# Editing a minibinder against a V4R-domain protein

The target is a hydrocarbon binding protein from Methanosarcinales that contains a V4R domain.

Target sequence: MSDTEQMQIESLKDELKDCKALNKALTILAGEVSSIMDEMAKPNEAADFFTKMGESSGKRIGEAARKQFGRIENVEEALDTFIYHTNMWYGYDIEIDRVEDDTIRINVFKCFIRDILRDRGLTTSSPLCRITCGYLEGALEALTGKDVDVKLVFGDVNGICRKTITVK

Starting minibinder: MEEIEKKMTPSQLLQYRIGKLISARMGIWEARYKRKLDGESPELTKEEIKKAIKDADKEVDELAEEMVEESKNR

Structure prediction before any mutation:
Amino acid sequence: MSDTEQMQIESLKDELKDCKALNKALTILAGEVSSIMDEMAKPNEAADFFTKMGESSGKRIGEAARKQFGRIENVEEALDTFIYHTNMWYGYDIEIDRVEDDTIRINVFKCFIRDILRDRGLTTSSPLCRITCGYLEGALEALTGKDVDVKLVFGDVNGICRKTITVK
Amino acid sequence: MEEIEKKMTPSQLLQYRIGKLISARMGIWEARYKRKLDGESPELTKEEIKKAIKDADKEVDELAEEMVEESKNR
């Protein structure tokens, strides 16, 4: 490896550290404000707002993936494709546990929303958990062209969360 | 203070501000994913991070306008 290539690698490592530090700071701020929110927010209105926020973000990601890979009509295949990127690069850790007819059951081992909740002594009953459910709905709907419903079956901020994905 | 914030209840303002913080993190993730799809390194420059946050803020502003308008119809 040339000296020039080594210097380029070290510069990229410094930028990565800055990006990770900024991302960590934003997560800490969100967690501090979220503790106040659980006291004041209307749960149904907050859940709707965060679902829509997640769905909008998920749709953009799914549309980008669809442009690259084409439409993936099978929801399990679309989810497998999406999981590869989220598990490796983006801090989700999702595994398909079971597939039956129009329903996919997944285990979620790592989720940045759960990390926020755990660090603040909150639970998965928080409306913040609708963000990641909406995200999966938006991404899968964009990839498949089908209506998809994602529900949290149970969640444990210190363990795992389980969700079902249903094709409507 | 943005004009929309003046129209919010305290609950809506908390949802809006929390939404912006979380959406910024999701926006950074979106930018990294899109670079990977284009065959590029998923590492972002500082300018790309700033743009991702700005785009995420705009999305939350639009959703917040919907939230405020819907509460008027109740």

The structures and binding effects described here may be plausible, but all are computed rather than measured.

## Candidate 1

Q: What happens with Leu14→Arg, Leu21→Ile and Met67→Glu? On the binder's second helix, Leu14 touches target Val33, Ile36 and Met37, and Leu21 touches target Leu29 and Ala30. On its third, Met67 meets target Glu45 and Phe49.

A: Predicted binding is greatly reduced, and no reliable bound arrangement emerges. Arginine on a greasy patch and glutamate beside another acid are both plausible causes. The starting design stays.

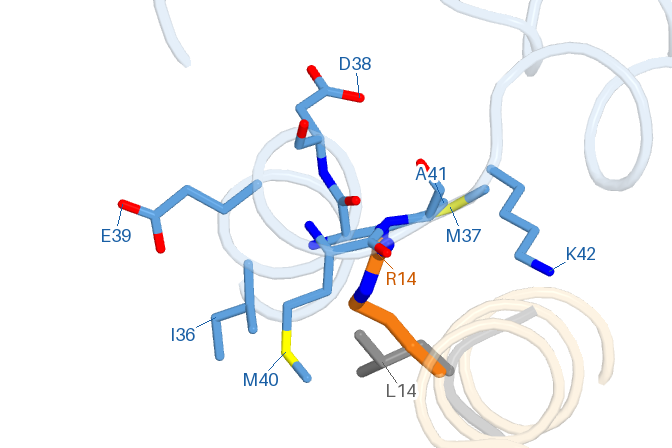
Leu14→Arg overlaid on the earlier pose, with the old side chain gray, the new one orange and target residues Ile36 through Lys42 blue. Dashes in these pictures mark polar contacts in a single prediction; the text counts only contacts that most of the models share.

## Candidate 2

Q: How do Met26→Phe, Glu30→Asp and Glu59→Tyr fare? Binder Met26 rests against target Phe112, Ile131 and Tyr135. Both glutamates form salt bridges with target Arg60.

A: The edits are dropped, as predicted binding is sharply reduced. Phe26 keeps methionine's partners, Asp30 hydrogen-bonds to target Ser57 and Tyr135, and Tyr59 leans on target Arg60. Losing both salt bridges may be costly, as may fitting in the rigid phenylalanine.

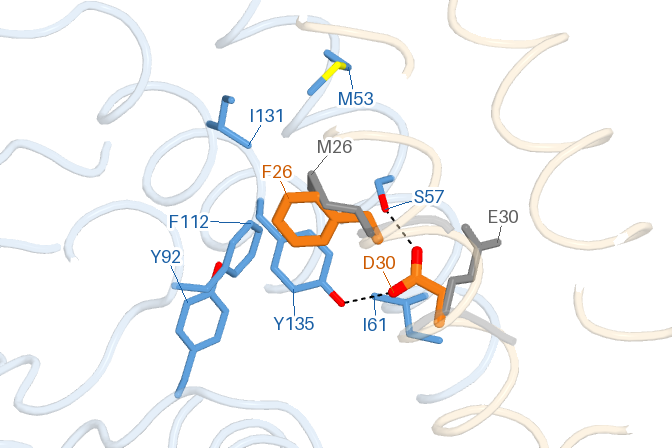
Met26→Phe and Glu30→Asp with target Ser57, Ile61, Phe112, Ile131 and Tyr135.

## Candidate 3

Q: What does Ile53→Met do alone? This isoleucine on the binder's third helix only grazes target Leu22.

A: Predicted binding is greatly reduced, so isoleucine stays. The binder has no dependable placement, which so faint a contact does not explain. Perhaps Ile53 helps hold the binder's own helices together.

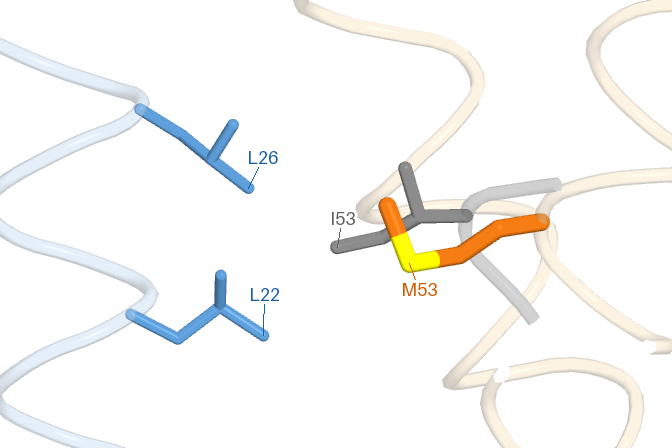
Ile53→Met near target Leu22 and Leu26.

## Candidate 4

Q: What follows from Glu30→Asp, Lys46→Glu and Glu66→Leu? Binder Glu30 pairs with target Arg60. On the third helix, Lys46 and Glu66 lightly brush target Asp18 and Lys52, respectively.

A: With predicted binding severely reduced, none is kept. The modelled complex is too uncertain to show contacts. Each edit disturbs a pairing of opposite charges, which may matter, but their effects cannot be separated.

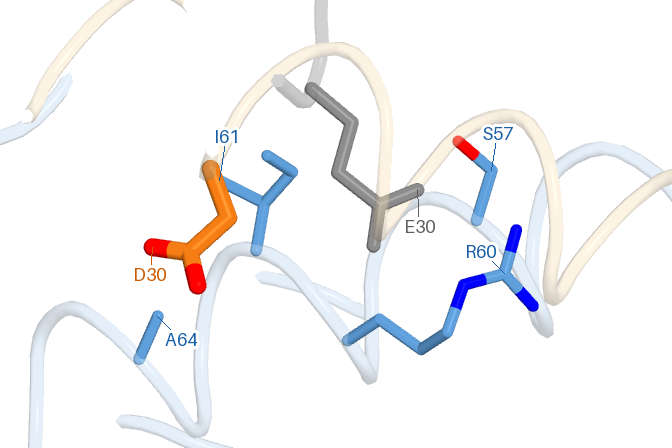
Glu30→Asp overlaid on the earlier pose, with target Ser57, Arg60, Ile61 and Ala64.

## Candidate 5

Q: What about Glu66→Phe by itself, where the binder's glutamate just reaches target Lys52?

A: Predicted binding is greatly reduced, and the edit is discarded. Again, no convincing complex forms. Both candidates with a hydrophobic residue here fare badly, suggesting that an acid near target Lys52 matters more than its light contact implies.

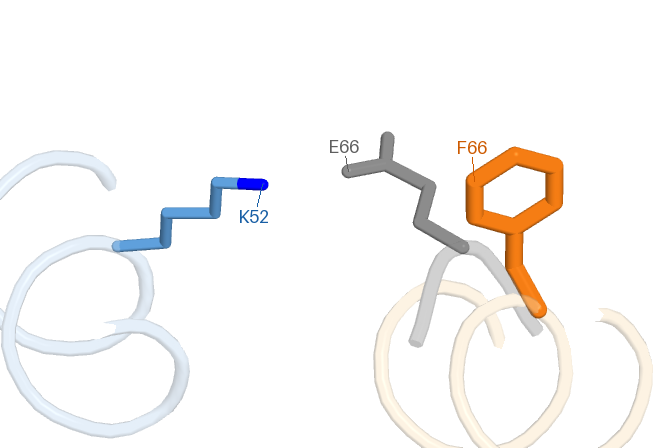
Glu66→Phe overlaid on the earlier pose beside target Lys52.

## Candidate 6

Q: What is the effect of Tyr33→Phe? On the binder's second helix, the tyrosine lies against target Ile61, His85 and Tyr90.

A: Predicted binding is improved, making this the best design so far. Phe33 keeps target Ile61 and His85, and trades Tyr90 for Ala65 and Thr86. Only a hydroxyl has gone, so this partly nonpolar site probably prefers a ring with no polar group to bury.

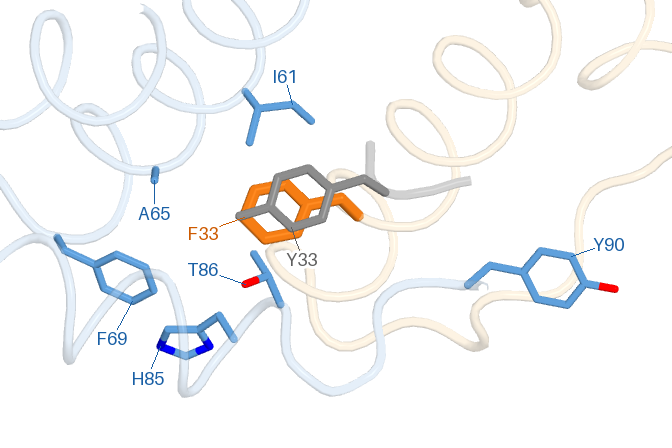
Tyr33→Phe among target Ile61, Ala65, His85, Thr86 and Tyr90.

## Candidate 7

Q: Where do Phe33→Tyr and Glu40→Lys lead? Binder Phe33 touches target Ile61, Ala65, His85 and Thr86, while Glu40, in a binder loop, has no lasting partner.

A: They leave predicted binding reduced, and neither is adopted. Tyr33 loses target Thr86, and Lys40 finds no steady contact. This fits a cost for restoring the hydroxyl, although the charge reversal could contribute.

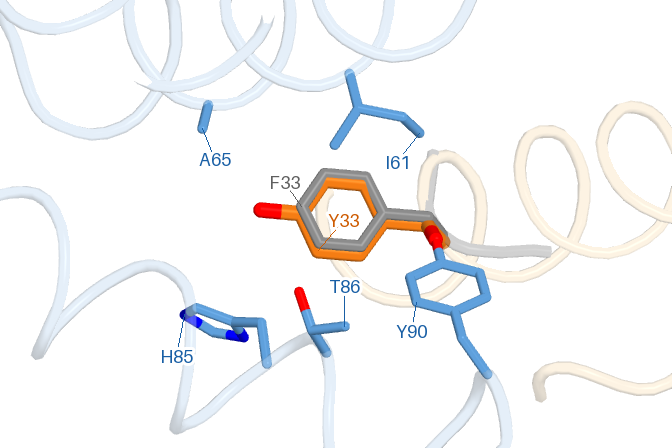
Phe33→Tyr with target Ile61, Ala65, His85, Thr86 and Tyr90.

## Candidate 8

Q: How do Ser11→His, Leu21→Ile and Ala24→Tyr play out on the binder's second helix? Ser11 skims target Glu39, Met40 and Ala41. Leu21 now touches target Ala25, Leu26 and Leu29, and Ala24 meets target Leu22.

A: Predicted binding is reduced, so the set is left behind. His11 contacts target Ala41, Ile21 swaps target Ala25 for Ala30, and Tyr24 lies on target Leu26. Binder Arg25 loses a hydrogen bond to target Asn23, perhaps because the added bulk shifts the helix.

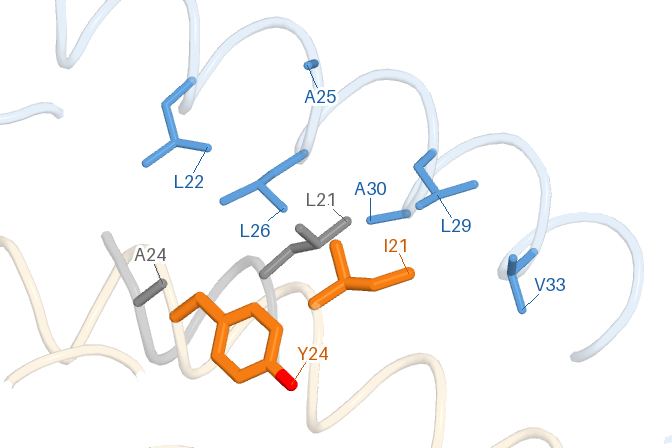
Leu21→Ile and Ala24→Tyr along target Leu22, Ala25, Leu26, Leu29 and Ala30.

## Candidate 9

Q: What comes of Gly19→Ala and Trp29→His? Binder Gly19 sits just within reach of target Phe49, Phe50 and Met53, and Trp29 rests on target Thr86 and Tyr90.

A: Greatly reduced predicted binding rules out the pair. Ala19 presses on target Phe49, His29 meets target Trp89 and Tyr90, and binder Gln12 loses its hydrogen bond to target Glu45. The added methyl may crowd a close approach, though the histidine could also be responsible.

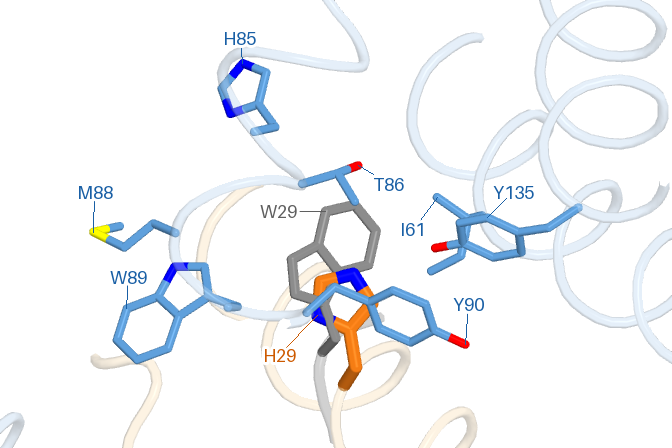
Trp29→His near target His85, Thr86, Trp89 and Tyr90.

## Candidate 10

Q: How does the design respond to Ile18→Tyr? This second-helix isoleucine nestles among target Leu29, Val33 and Phe50.

A: Predicted binding is strongly reduced, and Ile18 remains. Tyrosine gives up those partners for target Arg120, while binder Leu21 loses target Ala25 and Leu29. The long, polar-tipped ring probably cannot fit where the compact isoleucine does.

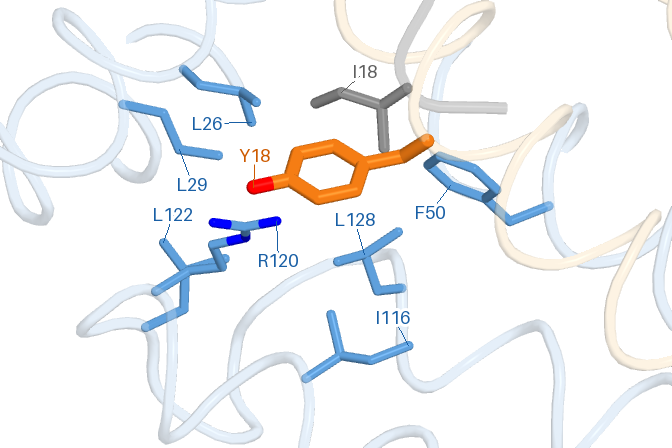
Ile18→Tyr with target Leu29, Phe50, Ile116 and Arg120.

## Candidate 11

Q: What do Lys36→Tyr and Glu59→Asn change? Lys36, late in the binder's second helix, has no consistent target contact. Binder Glu59 hydrogen-bonds to target Ser56 and forms a salt bridge with target Arg60.

A: Both carry forward, because predicted binding is improved. Tyr36 lies against target His85 and Trp89 and hydrogen-bonds to the histidine. Asn59 simply touches target Arg60. The new aromatic contacts plausibly outweigh the lost polar ones, although neither edit is tested alone.

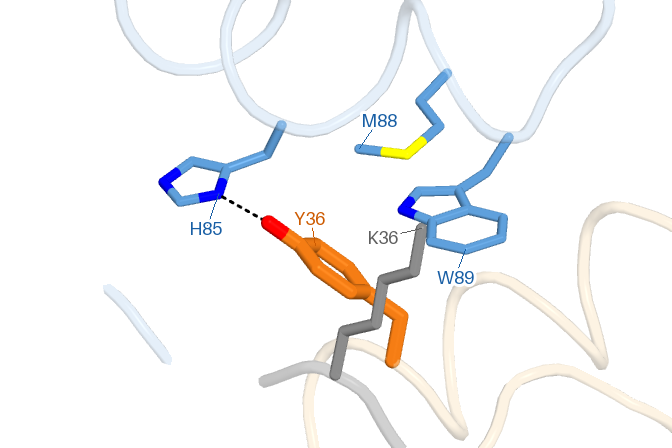
Lys36→Tyr beside target His85, Met88 and Trp89.

## Candidate 12

Q: What happens with Gln15→Ile, Ser23→Gly and Trp29→Glu, all on the binder's second helix? Gln15 hydrogen-bonds to target Glu45 and touches target Ala46 and Phe49. Ser23 grazes target Met53, and Trp29 now meets target Trp89, Tyr90 and Gly91.

A: Predicted binding is improved, and this becomes the best design so far. Ile15 loses the hydrogen bond but adds target Ala41 and Phe50, while Gly23 still only grazes its neighbor. Glu29 keeps target Tyr90 and hydrogen-bonds to target Asn23. Broader packing or the new hydrogen bond may help, but no single edit can take the credit.

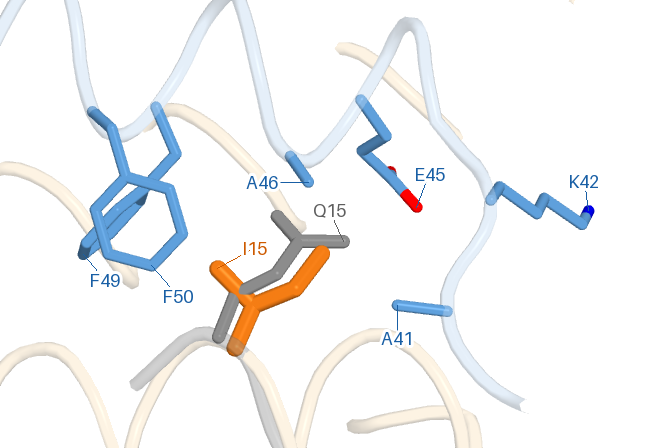
Gln15→Ile among target Ala41, Glu45, Ala46, Phe49 and Phe50.

## Candidate 13

Q: How do Ile22→Lys and Ala24→Gln fare? Binder Ile22 is surrounded by target Ala30, Met53, Phe112, Ile113, Leu128 and Ile131. Binder Ala24 touches target Leu26.

A: Neither survives, as predicted binding is greatly reduced. Lys22 retains only target Met53 and Ile131, and Gln24 has no stable partner. The likeliest cost is putting a charge into a hydrophobic pocket.

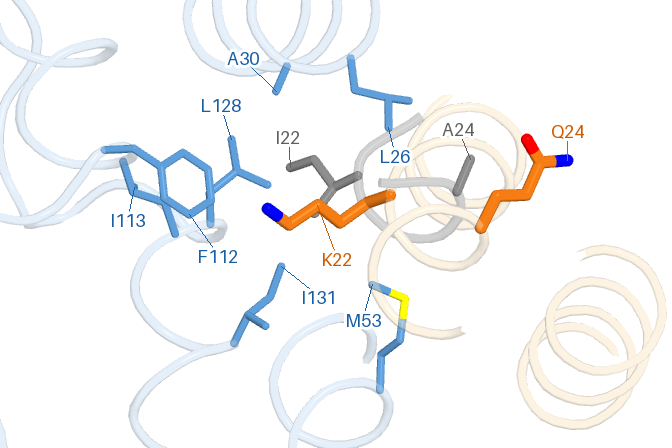
Ile22→Lys and Ala24→Gln with target Leu26, Met53, Phe112 and Ile131.

## Candidate 14

Q: What does Ile15→Asn do, where the binder's isoleucine touches target Ala41, Glu45, Ala46, Phe49 and Phe50?

A: Predicted binding is essentially unchanged, so Ile15 stays. Asparagine still reaches target Ala46, Phe49 and Phe50. This position apparently needs no hydrophobic side chain, which cautions against crediting isoleucine's greasiness for the earlier gain.

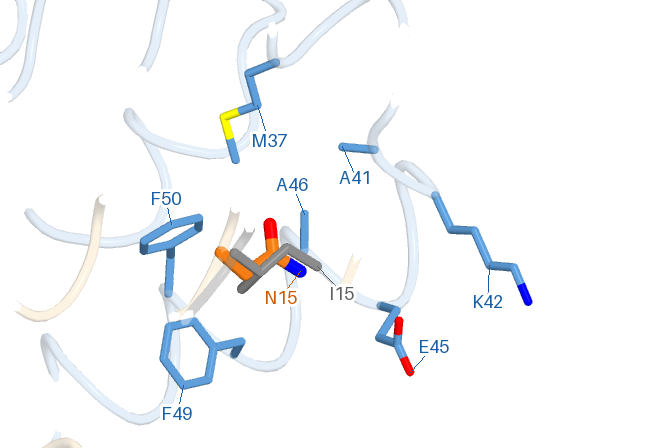
Ile15→Asn near target Ala41, Glu45, Ala46, Phe49 and Phe50.

## Candidate 15

Q: What results from Glu30→Asp, Asn59→His and Leu63→Ile? Binder Glu30 forms a salt bridge with target Arg60, which Asn59 only brushes. Binder Leu63 sits on target Phe49, Lys52 and Met53.

A: Predicted binding is about the same, and the best design so far stands. Asp30 exchanges the salt bridge for hydrogen bonds to target Ser57 and Tyr90, His59 leans on target Arg60, and Ile63 keeps leucine's partners. These changes may balance out. Asp30 is tolerated here, so it need not be what hurt candidates 2 and 4.

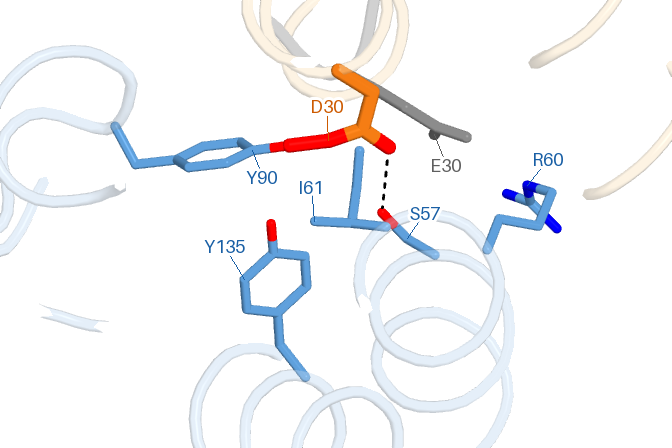
Glu30→Asp with target Ser57, Arg60, Ile61 and Tyr90.

## Candidate 16

Q: What about Arg25→Thr, Glu30→Ile and Glu43→Arg? Binder Arg25 touches target Asn23, Leu26 and Phe112 and hydrogen-bonds to target Thr27. Binder Glu30 pairs with target Arg60, and Glu43, in the binder's loop, meets target Leu16.

A: Predicted binding is sharply reduced, and the edits are set aside. Thr25 and Arg43 make no lasting contact, while Ile30 touches target Ser57, Arg60 and Ile61 without polar bonds. Threonine's short reach and the missing acid probably both contribute.

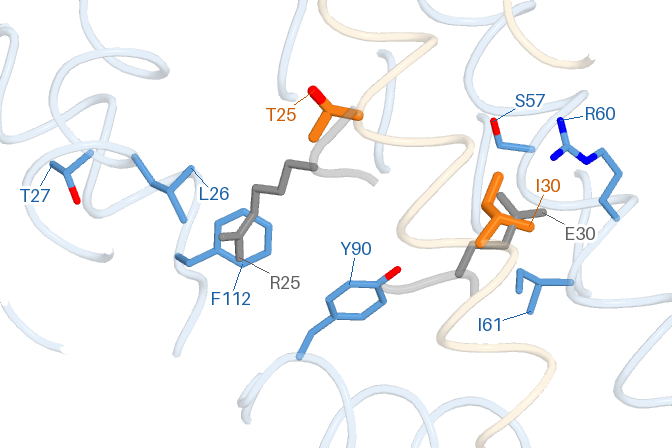
Glu30→Ile and Arg25→Thr with target Leu26, Thr27, Arg60, Ile61 and Phe112.

## What this target wants

The overall best is candidate 12, with predicted binding greatly improved over the start. It carries Gln15→Ile, Ser23→Gly, Trp29→Glu, Tyr33→Phe, Lys36→Tyr and Glu59→Asn.

Final sequence: MEEIEKKMTPSQLLIYRIGKLIGARMGIEEARFKRYLDGESPELTKEEIKKAIKDADKNVDELAEEMVEESKNR

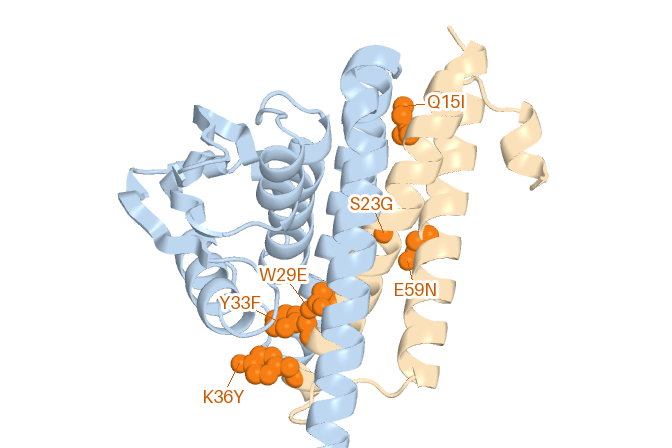
The final complex, with the target pale blue, the binder pale orange and side chains that differ from the start as orange spheres.

The predictions favor a hydrophobic stripe along the binder's second helix, with Leu14, Ile18, Leu21, Ile22 and Met26 fitted against the target's nonpolar surface. Farther along, they favor aromatic rings near target His85 and Trp89: phenylalanine at binder position 33, the only gain traced to a single edit, and probably tyrosine at 36.

Around that core, the favored binder has a long Arg25 reaching target Thr27, an acid at position 30 near target Ser57 and Arg60, and Glu66 facing target Lys52. Binder position 15 accepts isoleucine or asparagine, and position 29 needs no aromatic ring.

The predictions argue against tyrosine at binder position 18, methionine at 53 and hydrophobic replacements at 66. Combined edits also warn against charges at 14 and 22. Even residues that scarcely touch the target can matter greatly to predicted binding.